The target was an ASCH domain-containing protein from a Candidatus Bathyarchaeota archaeon.

Target sequence: MKTLVFSKEYKNKILSGKKTSTLRLKTLLKKGDLVNIIVGGEKIGVAKIIQVKKVTLKELSTSEVIKDGFKSKKQLLKALRKHYPSANLTEQTTLYLITFLLQ

Starting minibinder sequence: NFEEFLDLAIGLFENSSSPEDFFKKLIKLKKEGKLTEEFREAAIEAFDSEDKAAQEYYKKGFSKYFGVDYEEVKKLSSEEFIELLFKKIKEQ

Predicted complex (target, then binder):
């Protein structure tokens, strides 16, 4: 079974449905895939991949930011820089917006 | 070509159920003669493209599986970690 790994801080947001997507620099995940959800090193469930959308950070909508678990794009960008400290993230950086549904 | 090796490496991270499963798949690739220098370079890029939580997840699994002190593994760059991983896999 495929796997998505998250920082421990996202456990409650994922379990409550406040976070239903993630932004990844690279992925081969596709719509319909089943993934183990690992948070803080522990499996908390299984999710189905609903959508994989190639986006730039500039193009993220308010709705997409909220579904990713953030109050604003500024907050989201701060978290991304923390998650990808060696990447030079800009507004034109492309990422994959992966939407998932806990089963 | 390099893109094919990069896709293989990304797939190994995403298609493994655990770090232990990932290491076993690498051992199989080694036995098949597929642990090449070009694949190692692709694995470095694939690992470096993972978010920090995923990187730590695999580093902790490595420490447990190969018996290397986590504090030493934690400090390694992506290149250093993949170099050490491939060395350990080749010893299997």
């Amino acid at each position: 079974m495929k796997t998505l790994v998250f920082s421990k801080e996202y456990k409650n947001k994922i379990l409550s449905g406040k976070k239903t997507s993630t932004l990844r620099l690279k992925t081969l995940l596709k719509k319909g895939d089943l993934v183990n959800i690992i948070v803080g090193g522990e499996k908390i469930g299984v999710a189905k991949i609903i959508q994989v959308k190639k986006v730039t950070l500039k193009e993220l909508s308010t709705s997409e930011v909220i579904k990713d678990g953030f109050k604003s794009k500024k907050q989201l960008l701060k978290a991304l820089r923390k998650h990808y400290p060696s990447a030079n993230l800009t507004e034109q950086t492309t990422l994959y917006l992966i939407t998932f549904l806990l089963q | 070509n390099f893109e094919e090796f990069l896709d293989l490496a990304i797939g190994l991270f995403e298609n493994s159920s655990s770090p232990e499963d990932f290491f076993k798949k690498l051992i199989k690739l080694k036995k098949e003669g597929k642990l090449t220098e070009e694949f190692r370079e692709a694995a470095i890029e694939a690992f470096d493209s993972e978010d920090k939580a995923a990187q730590e997840y695999y580093k902790k699994g490595f420490s447990k599986y190969f018996g290397v002190d986590y504090e030493e593994v934690k400090k390694l760059s992506s290149e250093e970690f993949i170099e050490l991983l491939f060395k350990k896999i080749k010893e299997q």

Nothing here was measured: all structures and outcomes were computed predictions.

## Mutant 1: position 10

With valine in place of Ile10, in helix 1, the binder's predicted grip was about as tight as before. Isoleucine had rested against the target's Lys26, Thr27 and Leu28. The shorter valine gave up only Leu28, suggesting that this contact mattered little. The starting design remained the template, the best design so far and the base for the next swap.

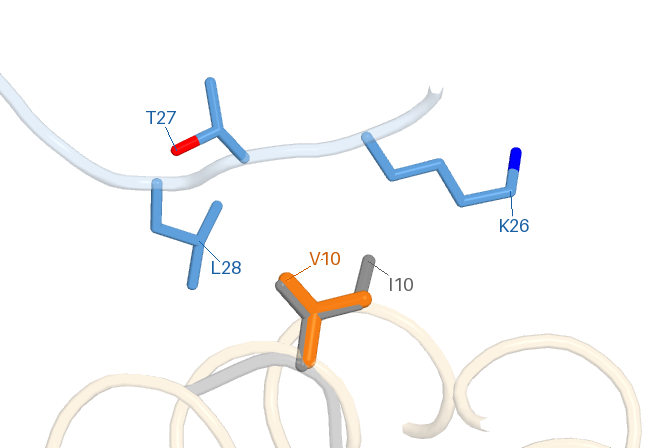
Valine (orange) in place of Ile10 (gray), with the target's Lys26, Thr27 and Leu28 in blue. Here and below, any dashes link polar atoms that lie close in one sampled model; only those that persist from model to model count as bonds in the text.

## Mutant 2: position 53

Isoleucine in place of Ala53, in helix 4, gave far looser predicted binding. Alanine had nestled against the target's Phe6 and Ser7, whereas the mutant could not be placed on the target with confidence. A bulky, branched side chain probably did not fit where a methyl group had. The swap was dropped.

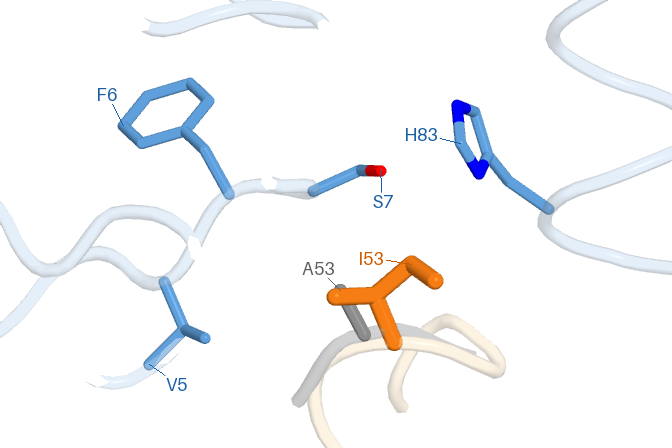
Isoleucine in place of Ala53, with the target's Val5, Phe6, Ser7 and His83.

## Mutant 3: position 49

What glutamine in place of Ser49 did to predicted binding was weaken it. Old and new side chains alike lay against the target's Lys26 from helix 3, so the contacts did not explain the loss. The template kept serine.

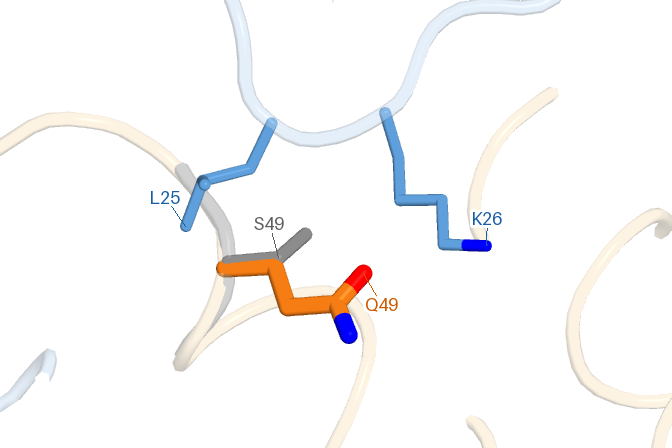
Glutamine in place of Ser49, beside the target's Leu25 and Lys26.

## Mutant 4: positions 16 and 48

Histidine in place of Ser16 and asparagine in place of Asp48 were evaluated together, and the result was a looser predicted binder than the template. Loop residue 16 kept its hydrogen bond to the target's Thr3, made through the binder's backbone. In helix 3, residue 48 lost a glancing contact with the target's Ser86, and elsewhere the binder's Tyr57 came away from the target's Gly41. Neither swap could be blamed alone, and neither was kept.

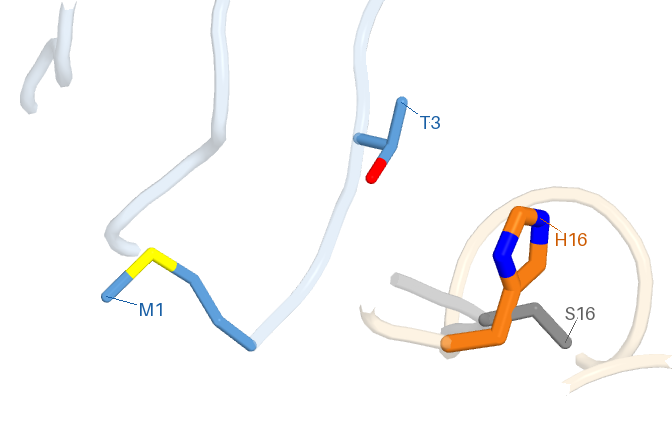
Histidine in place of Ser16, near the target's Met1 and Thr3.

## Mutant 5: positions 50 and 52

With phenylalanine in place of Glu50 and proline in place of Lys52, the modelled grip was far looser. Loop residue 50 only grazed the target's Tyr84, before and after. At the start of helix 4, proline still touched the target's His83 but lost the backbone-to-backbone hydrogen bond that lysine had made with it. Proline has no amide hydrogen to donate, which made it a plausible cause, although it was not tested alone. Both swaps were discarded.

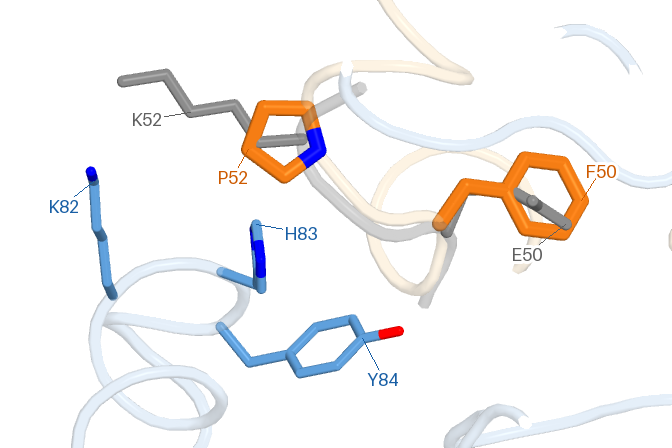
Proline in place of Lys52 and phenylalanine in place of Glu50, with the target's Lys82, His83 and Tyr84.

## Mutant 6: position 48

As for tyrosine in place of Asp48, this mutant was predicted to bind more loosely. Aspartate had only brushed the target's Ser86, while tyrosine leaned on that residue and hydrogen-bonded to its backbone. The added contact did not account for the poorer result, and aspartate stayed.

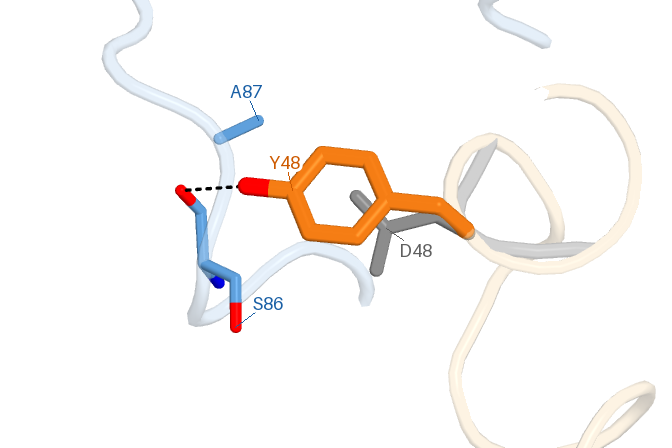
Tyrosine in place of Asp48, with the target's Ser86 and Ala87.

## Mutant 7: position 14

Proline in place of Glu14, in helix 1, greatly weakened predicted binding. Glutamate had lain along the target's Thr27, hydrogen-bonding to it and to the backbone of Leu28. Proline kept the backbone bond to the target's Thr3 and met Leu29, but lost those polar links. The binder's Ile10 also left the target's Lys26 and Thr27, and its Asp51 lost a salt bridge to the target's Arg24. The carboxylate appeared to anchor the helix on this target loop, and the template retained it.

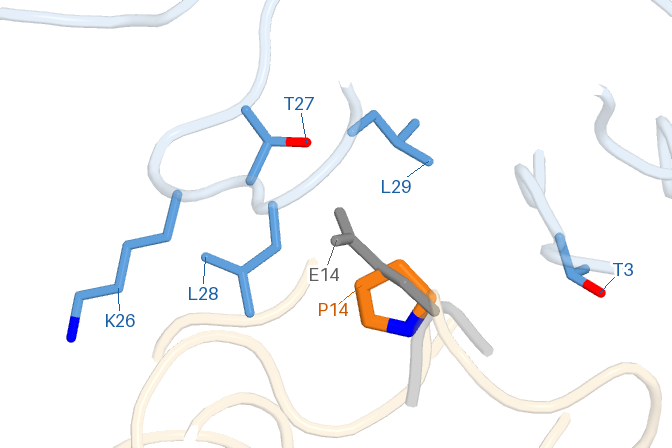
Proline in place of Glu14, with the target's Thr3 and Lys26 through Leu29.

## Mutant 8: position 50

Alanine in place of Glu50 produced a tighter predicted binder than the template. Glutamate had skimmed the target's Tyr84, and alanine made similarly faint contact with His83 and Tyr84, so the contacts offered little explanation. Shedding a charge with no partner at the interface rim may have helped; if so, proline could have masked that benefit in mutant 5. This mutant became the template.

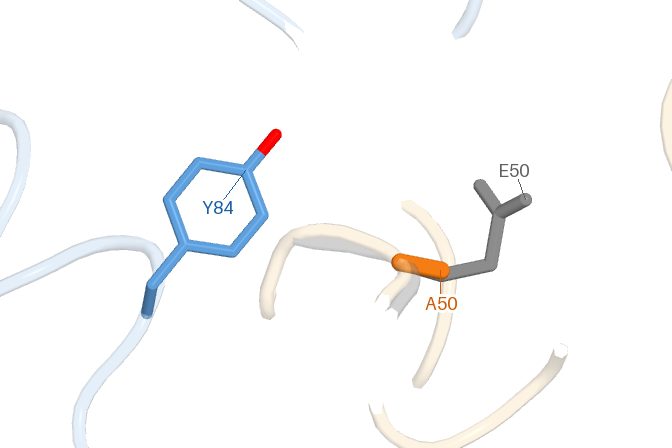
Alanine in place of Glu50, near the target's Tyr84.

## Mutant 9: positions 14 and 57

The predicted grip with arginine in place of Glu14 and tryptophan in place of Tyr57 was far looser than before. Glutamate had bonded to the target's Thr3, Thr27 and Leu28, while tyrosine, in helix 4, had covered a nonpolar patch formed by the target's Val5, Ile38 and Gly41. No reliable bound arrangement emerged for the mutant. The reversed charge, the larger ring or both could have been responsible, and the template stood.

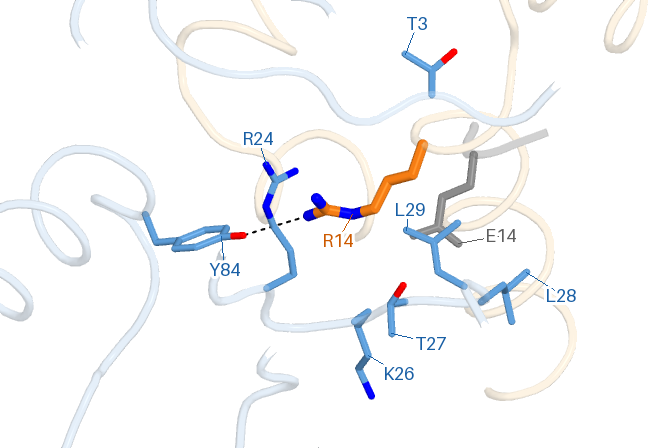
Arginine in place of Glu14, with target residues including Thr3, Arg24, Thr27 and Leu28.

## Mutant 10: position 18

With asparagine in place of Ser18, the binder was expected to bind much like the template. Neither residue at this loop position held a lasting contact with the target. The binder's neighbouring Ser17 gained hydrogen bonds to the target's Met1 backbone and to Thr3, without evident benefit. The swap was not carried forward.

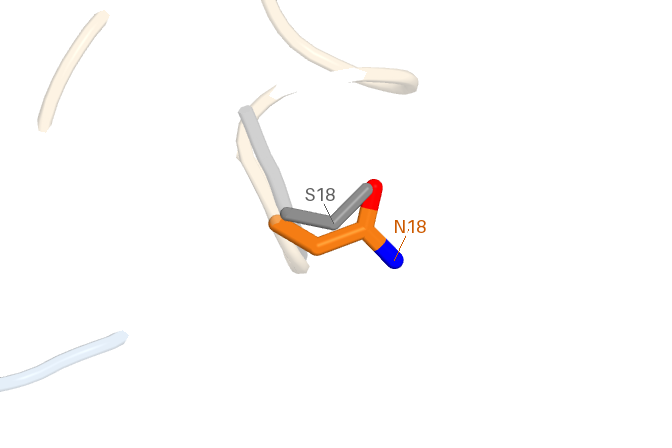
Asparagine in place of Ser18, with no target residue close enough to be drawn.

## Mutant 11: positions 7 and 53

Together, arginine in place of Asp7 and methionine in place of Ala53 sharply weakened computed binding. Residue 7, in helix 1, still met the target's Leu28. Methionine kept the target's Ser7 but lost Phe6, and the binder's Lys52 no longer rested on the target's His83. Crowding at position 53 would fit both this result and the earlier isoleucine, though arginine could have contributed. Both swaps were dropped.

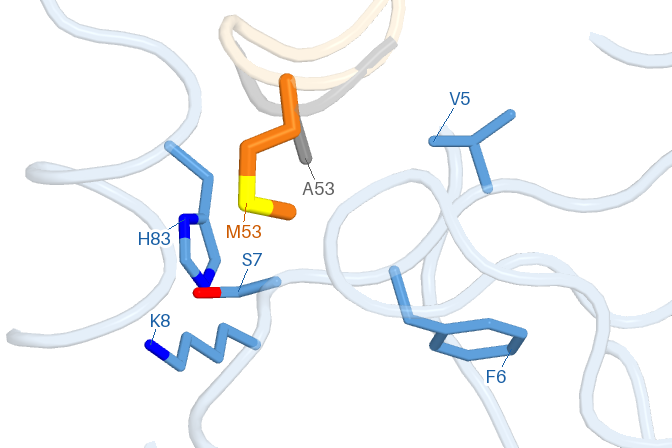
Methionine in place of Ala53, with the target's Val5 through Lys8 and His83.

## Mutant 12: positions 6 and 14

The swaps evaluated were phenylalanine in place of Leu6 and leucine in place of Glu14, both in helix 1, and they gave a far looser predicted binder. Residue 6 stayed against the target's Lys26. Leu14 kept the backbone bond to the target's Thr3 and touched Leu28, but its hydrocarbon side chain could not replace glutamate's hydrogen bonds. The binder's Asp7 parted from the target's Leu28, and its Ile10 from the target's Lys26 and Thr27. This again suggested a lost anchor, without clearing phenylalanine. The template was unchanged.

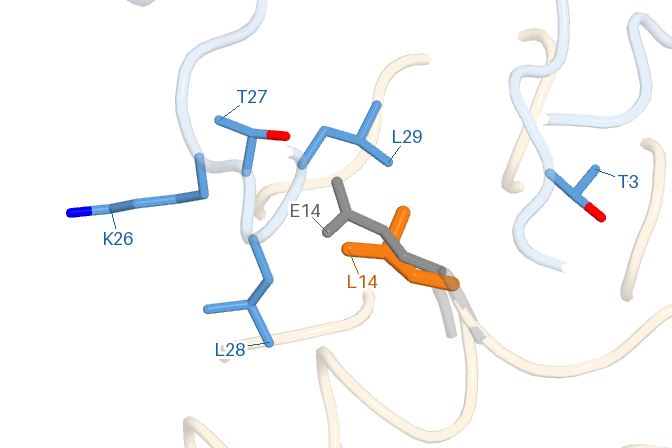
Leucine in place of Glu14, with the target's Thr3 and Lys26 through Leu29.

## Mutant 13: position 7

With glutamate in place of Asp7, the modelled grip was not appreciably tighter or looser. The swap lengthened the side chain by a methylene while preserving its charge and its contact with the target's Leu28, which probably explained the tolerance. The template kept aspartate.

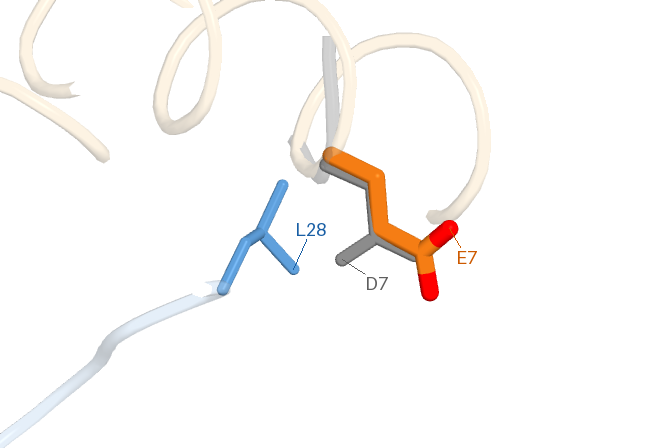
Glutamate in place of Asp7, beside the target's Leu28.

## Mutant 14: positions 14 and 48

Given valine in place of Glu14 and asparagine in place of Asp48, the binder was predicted to bind far more loosely. Valine retained the backbone bond to the target's Thr3 and touched Lys2 and Leu29, but forfeited the hydrogen bonds to Thr27 and Leu28. In this template Asp48 had hydrogen-bonded to the target's Ser86, which asparagine scarcely reached. The binder's Asp7 and Ile10 lost the target's Leu28 and Thr27 respectively, and its Glu45 lost a salt bridge to the target's Lys26. The damage resembled that in other Glu14 mutants, though either swap could have contributed. Neither was kept.

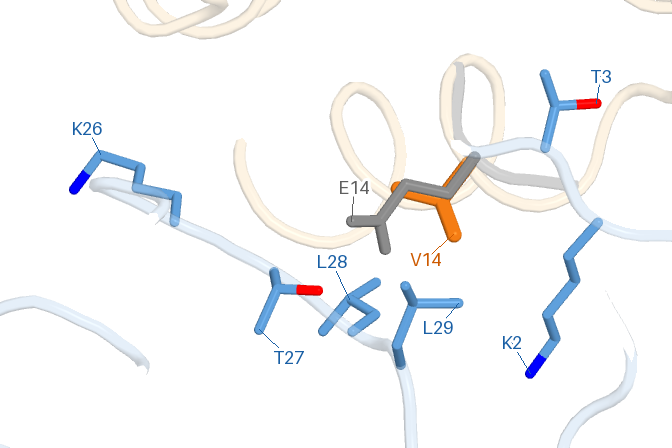
Valine in place of Glu14, with the target's Lys2, Thr3 and Lys26 through Leu29.

## Mutant 15: positions 50 and 83

What methionine in place of Ala50 and lysine in place of the binder's Glu83 did to predicted binding was strengthen it. Alanine had lightly touched the target's His83 and Tyr84, and methionine brushed only Tyr84. The binder's residue 83, in helix 6, had no stable contact with the target in either form. The contacts neither explained the gain nor singled out a swap. Both went into the new template.

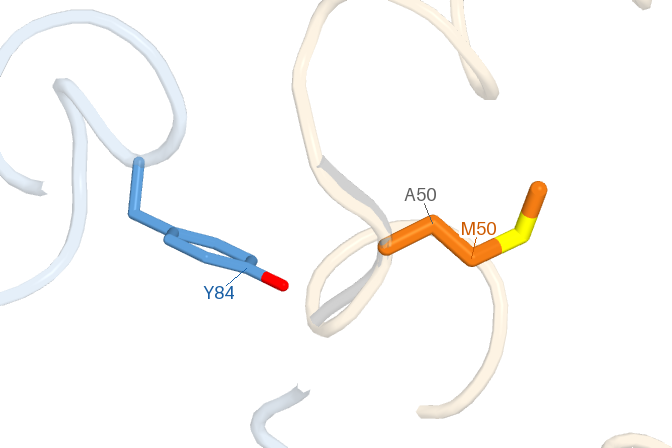
Methionine in place of Ala50, near the target's Tyr84.

## Mutant 16: position 52

Arginine in place of Lys52 yielded a binder predicted to be about as tight as the template. Arginine lost lysine's contact with the target's Pro85, but still lay against His83 and kept the backbone-to-backbone hydrogen bond there. Alongside the proline mutant, this suggested that the backbone bond mattered more than the choice of basic side chain. Lysine stayed.

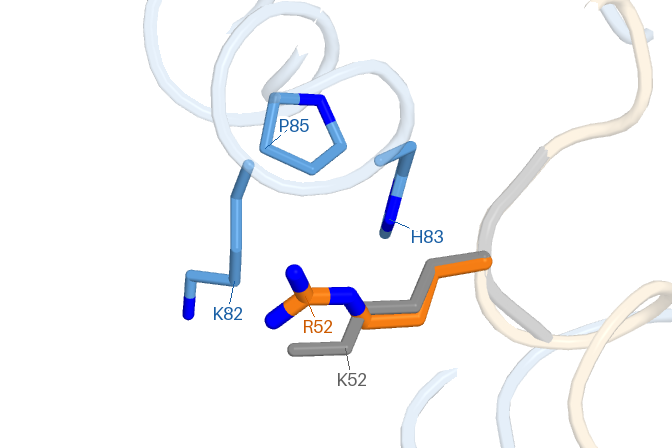
Arginine in place of Lys52, with the target's Lys82, His83 and Pro85.

## Mutant 17: position 51

With glutamine in place of Asp51, in the loop before helix 4, the predicted grip was tighter than before. Aspartate had formed a salt bridge with the target's Arg24 and sat against His83 and Tyr84. Glutamine gave up the salt bridge, but lay against all of these residues and hydrogen-bonded to the backbone of the target's Leu23. Its longer reach and its amide, which can donate a hydrogen bond, apparently outweighed both the missing charge pair and the loss of packing between the binder's Lys52 and the target's His83. This mutant became the template.

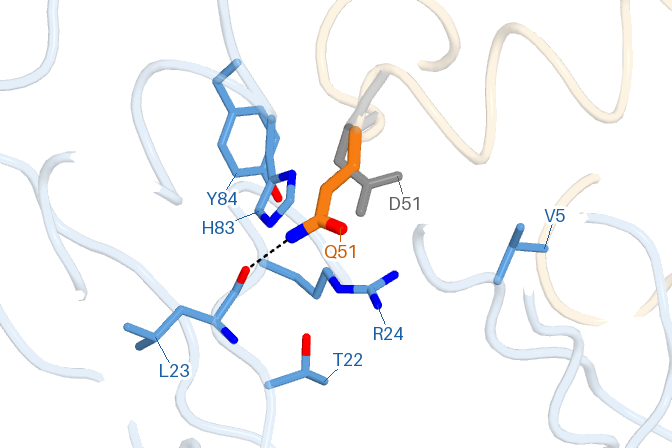
Glutamine in place of Asp51, with target residues including Leu23, Arg24, His83 and Tyr84.

## Mutant 18: position 51

As for arginine in place of Gln51, the mutant was computed to bind more loosely. Arginine preserved glutamine's contacts, including the bond to the target's Leu23 backbone, and added a hydrogen bond to Thr22. However, it also brought a positive charge close to the target's Arg24, and that repulsion probably cost more than the new bond returned. Glutamine was retained.

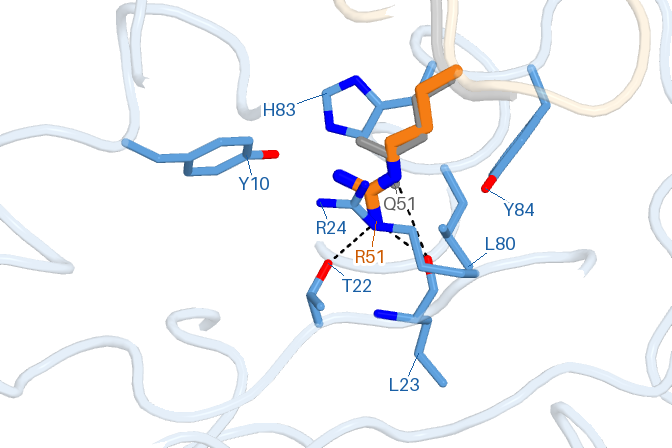
Arginine in place of Gln51, with target residues including Thr22, Leu23, Arg24, His83 and Tyr84.

## Mutant 19: positions 15 and 49

Histidine in place of Asn15 and arginine in place of Ser49 together weakened predicted binding. Residue 15, at the end of helix 1, stayed against the target's Lys2. Arginine lost serine's contact with the target's Lys26 and only grazed Leu25 and Tyr84. The binder's Ser17 gained backbone hydrogen bonds to the target's Met1 and Asn36, while its Ile10 left the target's Thr27. A preference for a small residue at position 49 would fit this and mutant 3, though histidine's share was unknown. Neither swap was kept.

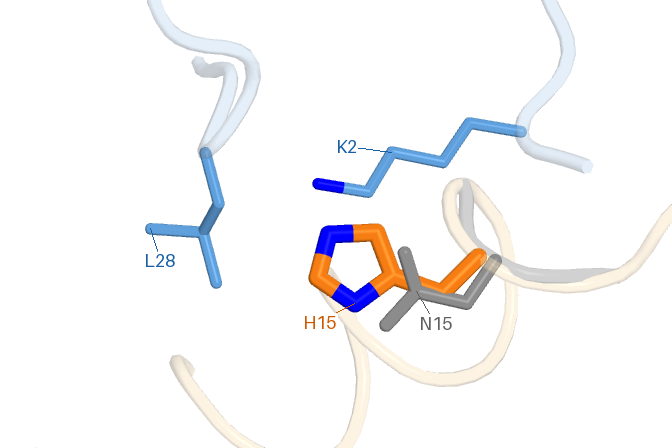
Histidine in place of Asn15, with the target's Lys2 and Leu28.

## The final design

The best design overall was mutant 17, predicted to bind far more tightly than the start, with a confidently modelled interface. It carried methionine in place of Glu50, glutamine in place of Asp51 and lysine in place of Glu83.

Final sequence: NFEEFLDLAIGLFENSSSPEDFFKKLIKLKKEGKLTEEFREAAIEAFDSMQKAAQEYYKKGFSKYFGVDYEEVKKLSSEEFIKLLFKKIKEQ

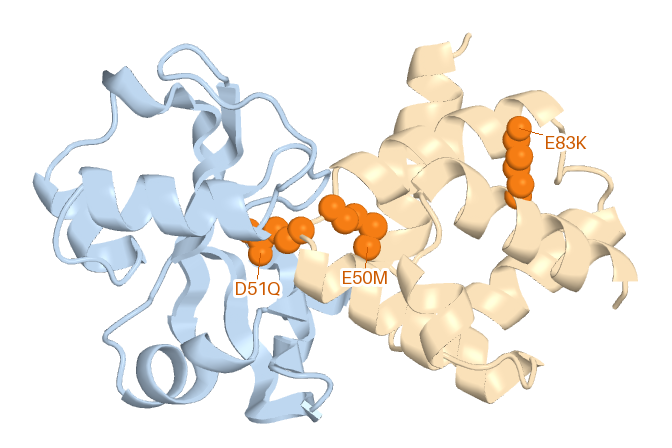
The whole final complex, with the target in pale blue, the binder in pale orange and the side chains that differ from the start as orange spheres.

## What the predictions favored

On helix 1, the predictions favored glutamate at position 14, hydrogen-bonding to the target's Thr27 and the Leu28 backbone. Every mutant that replaced it fared far worse, although only proline was tested alone. Along the same target loop, binder position 10 accepted isoleucine or valine, and position 7 either acidic residue. The binder's backbone at positions 14 and 16 held the target's Thr3.

Around helix 4, they favored a neutral glutamine at position 51, reaching the target's Leu23 backbone, and a residue at 52 whose backbone could bond to the target's His83. Position 53 did best as a small alanine. The binder's Ala54 and Tyr57 covered the target's Val5, with tyrosine extending to Ile38 and Gly41, but neither was tested in isolation. At the rim, position 50 did better as alanine than glutamate, and better again as methionine paired with the binder's Lys83.

The predictions argued against bulk at binder position 53, long side chains at 49, replacing Asp48, and a positive charge at 51 beside the target's Arg24. Proline at 52 was also suspect, though it was seen only alongside another swap.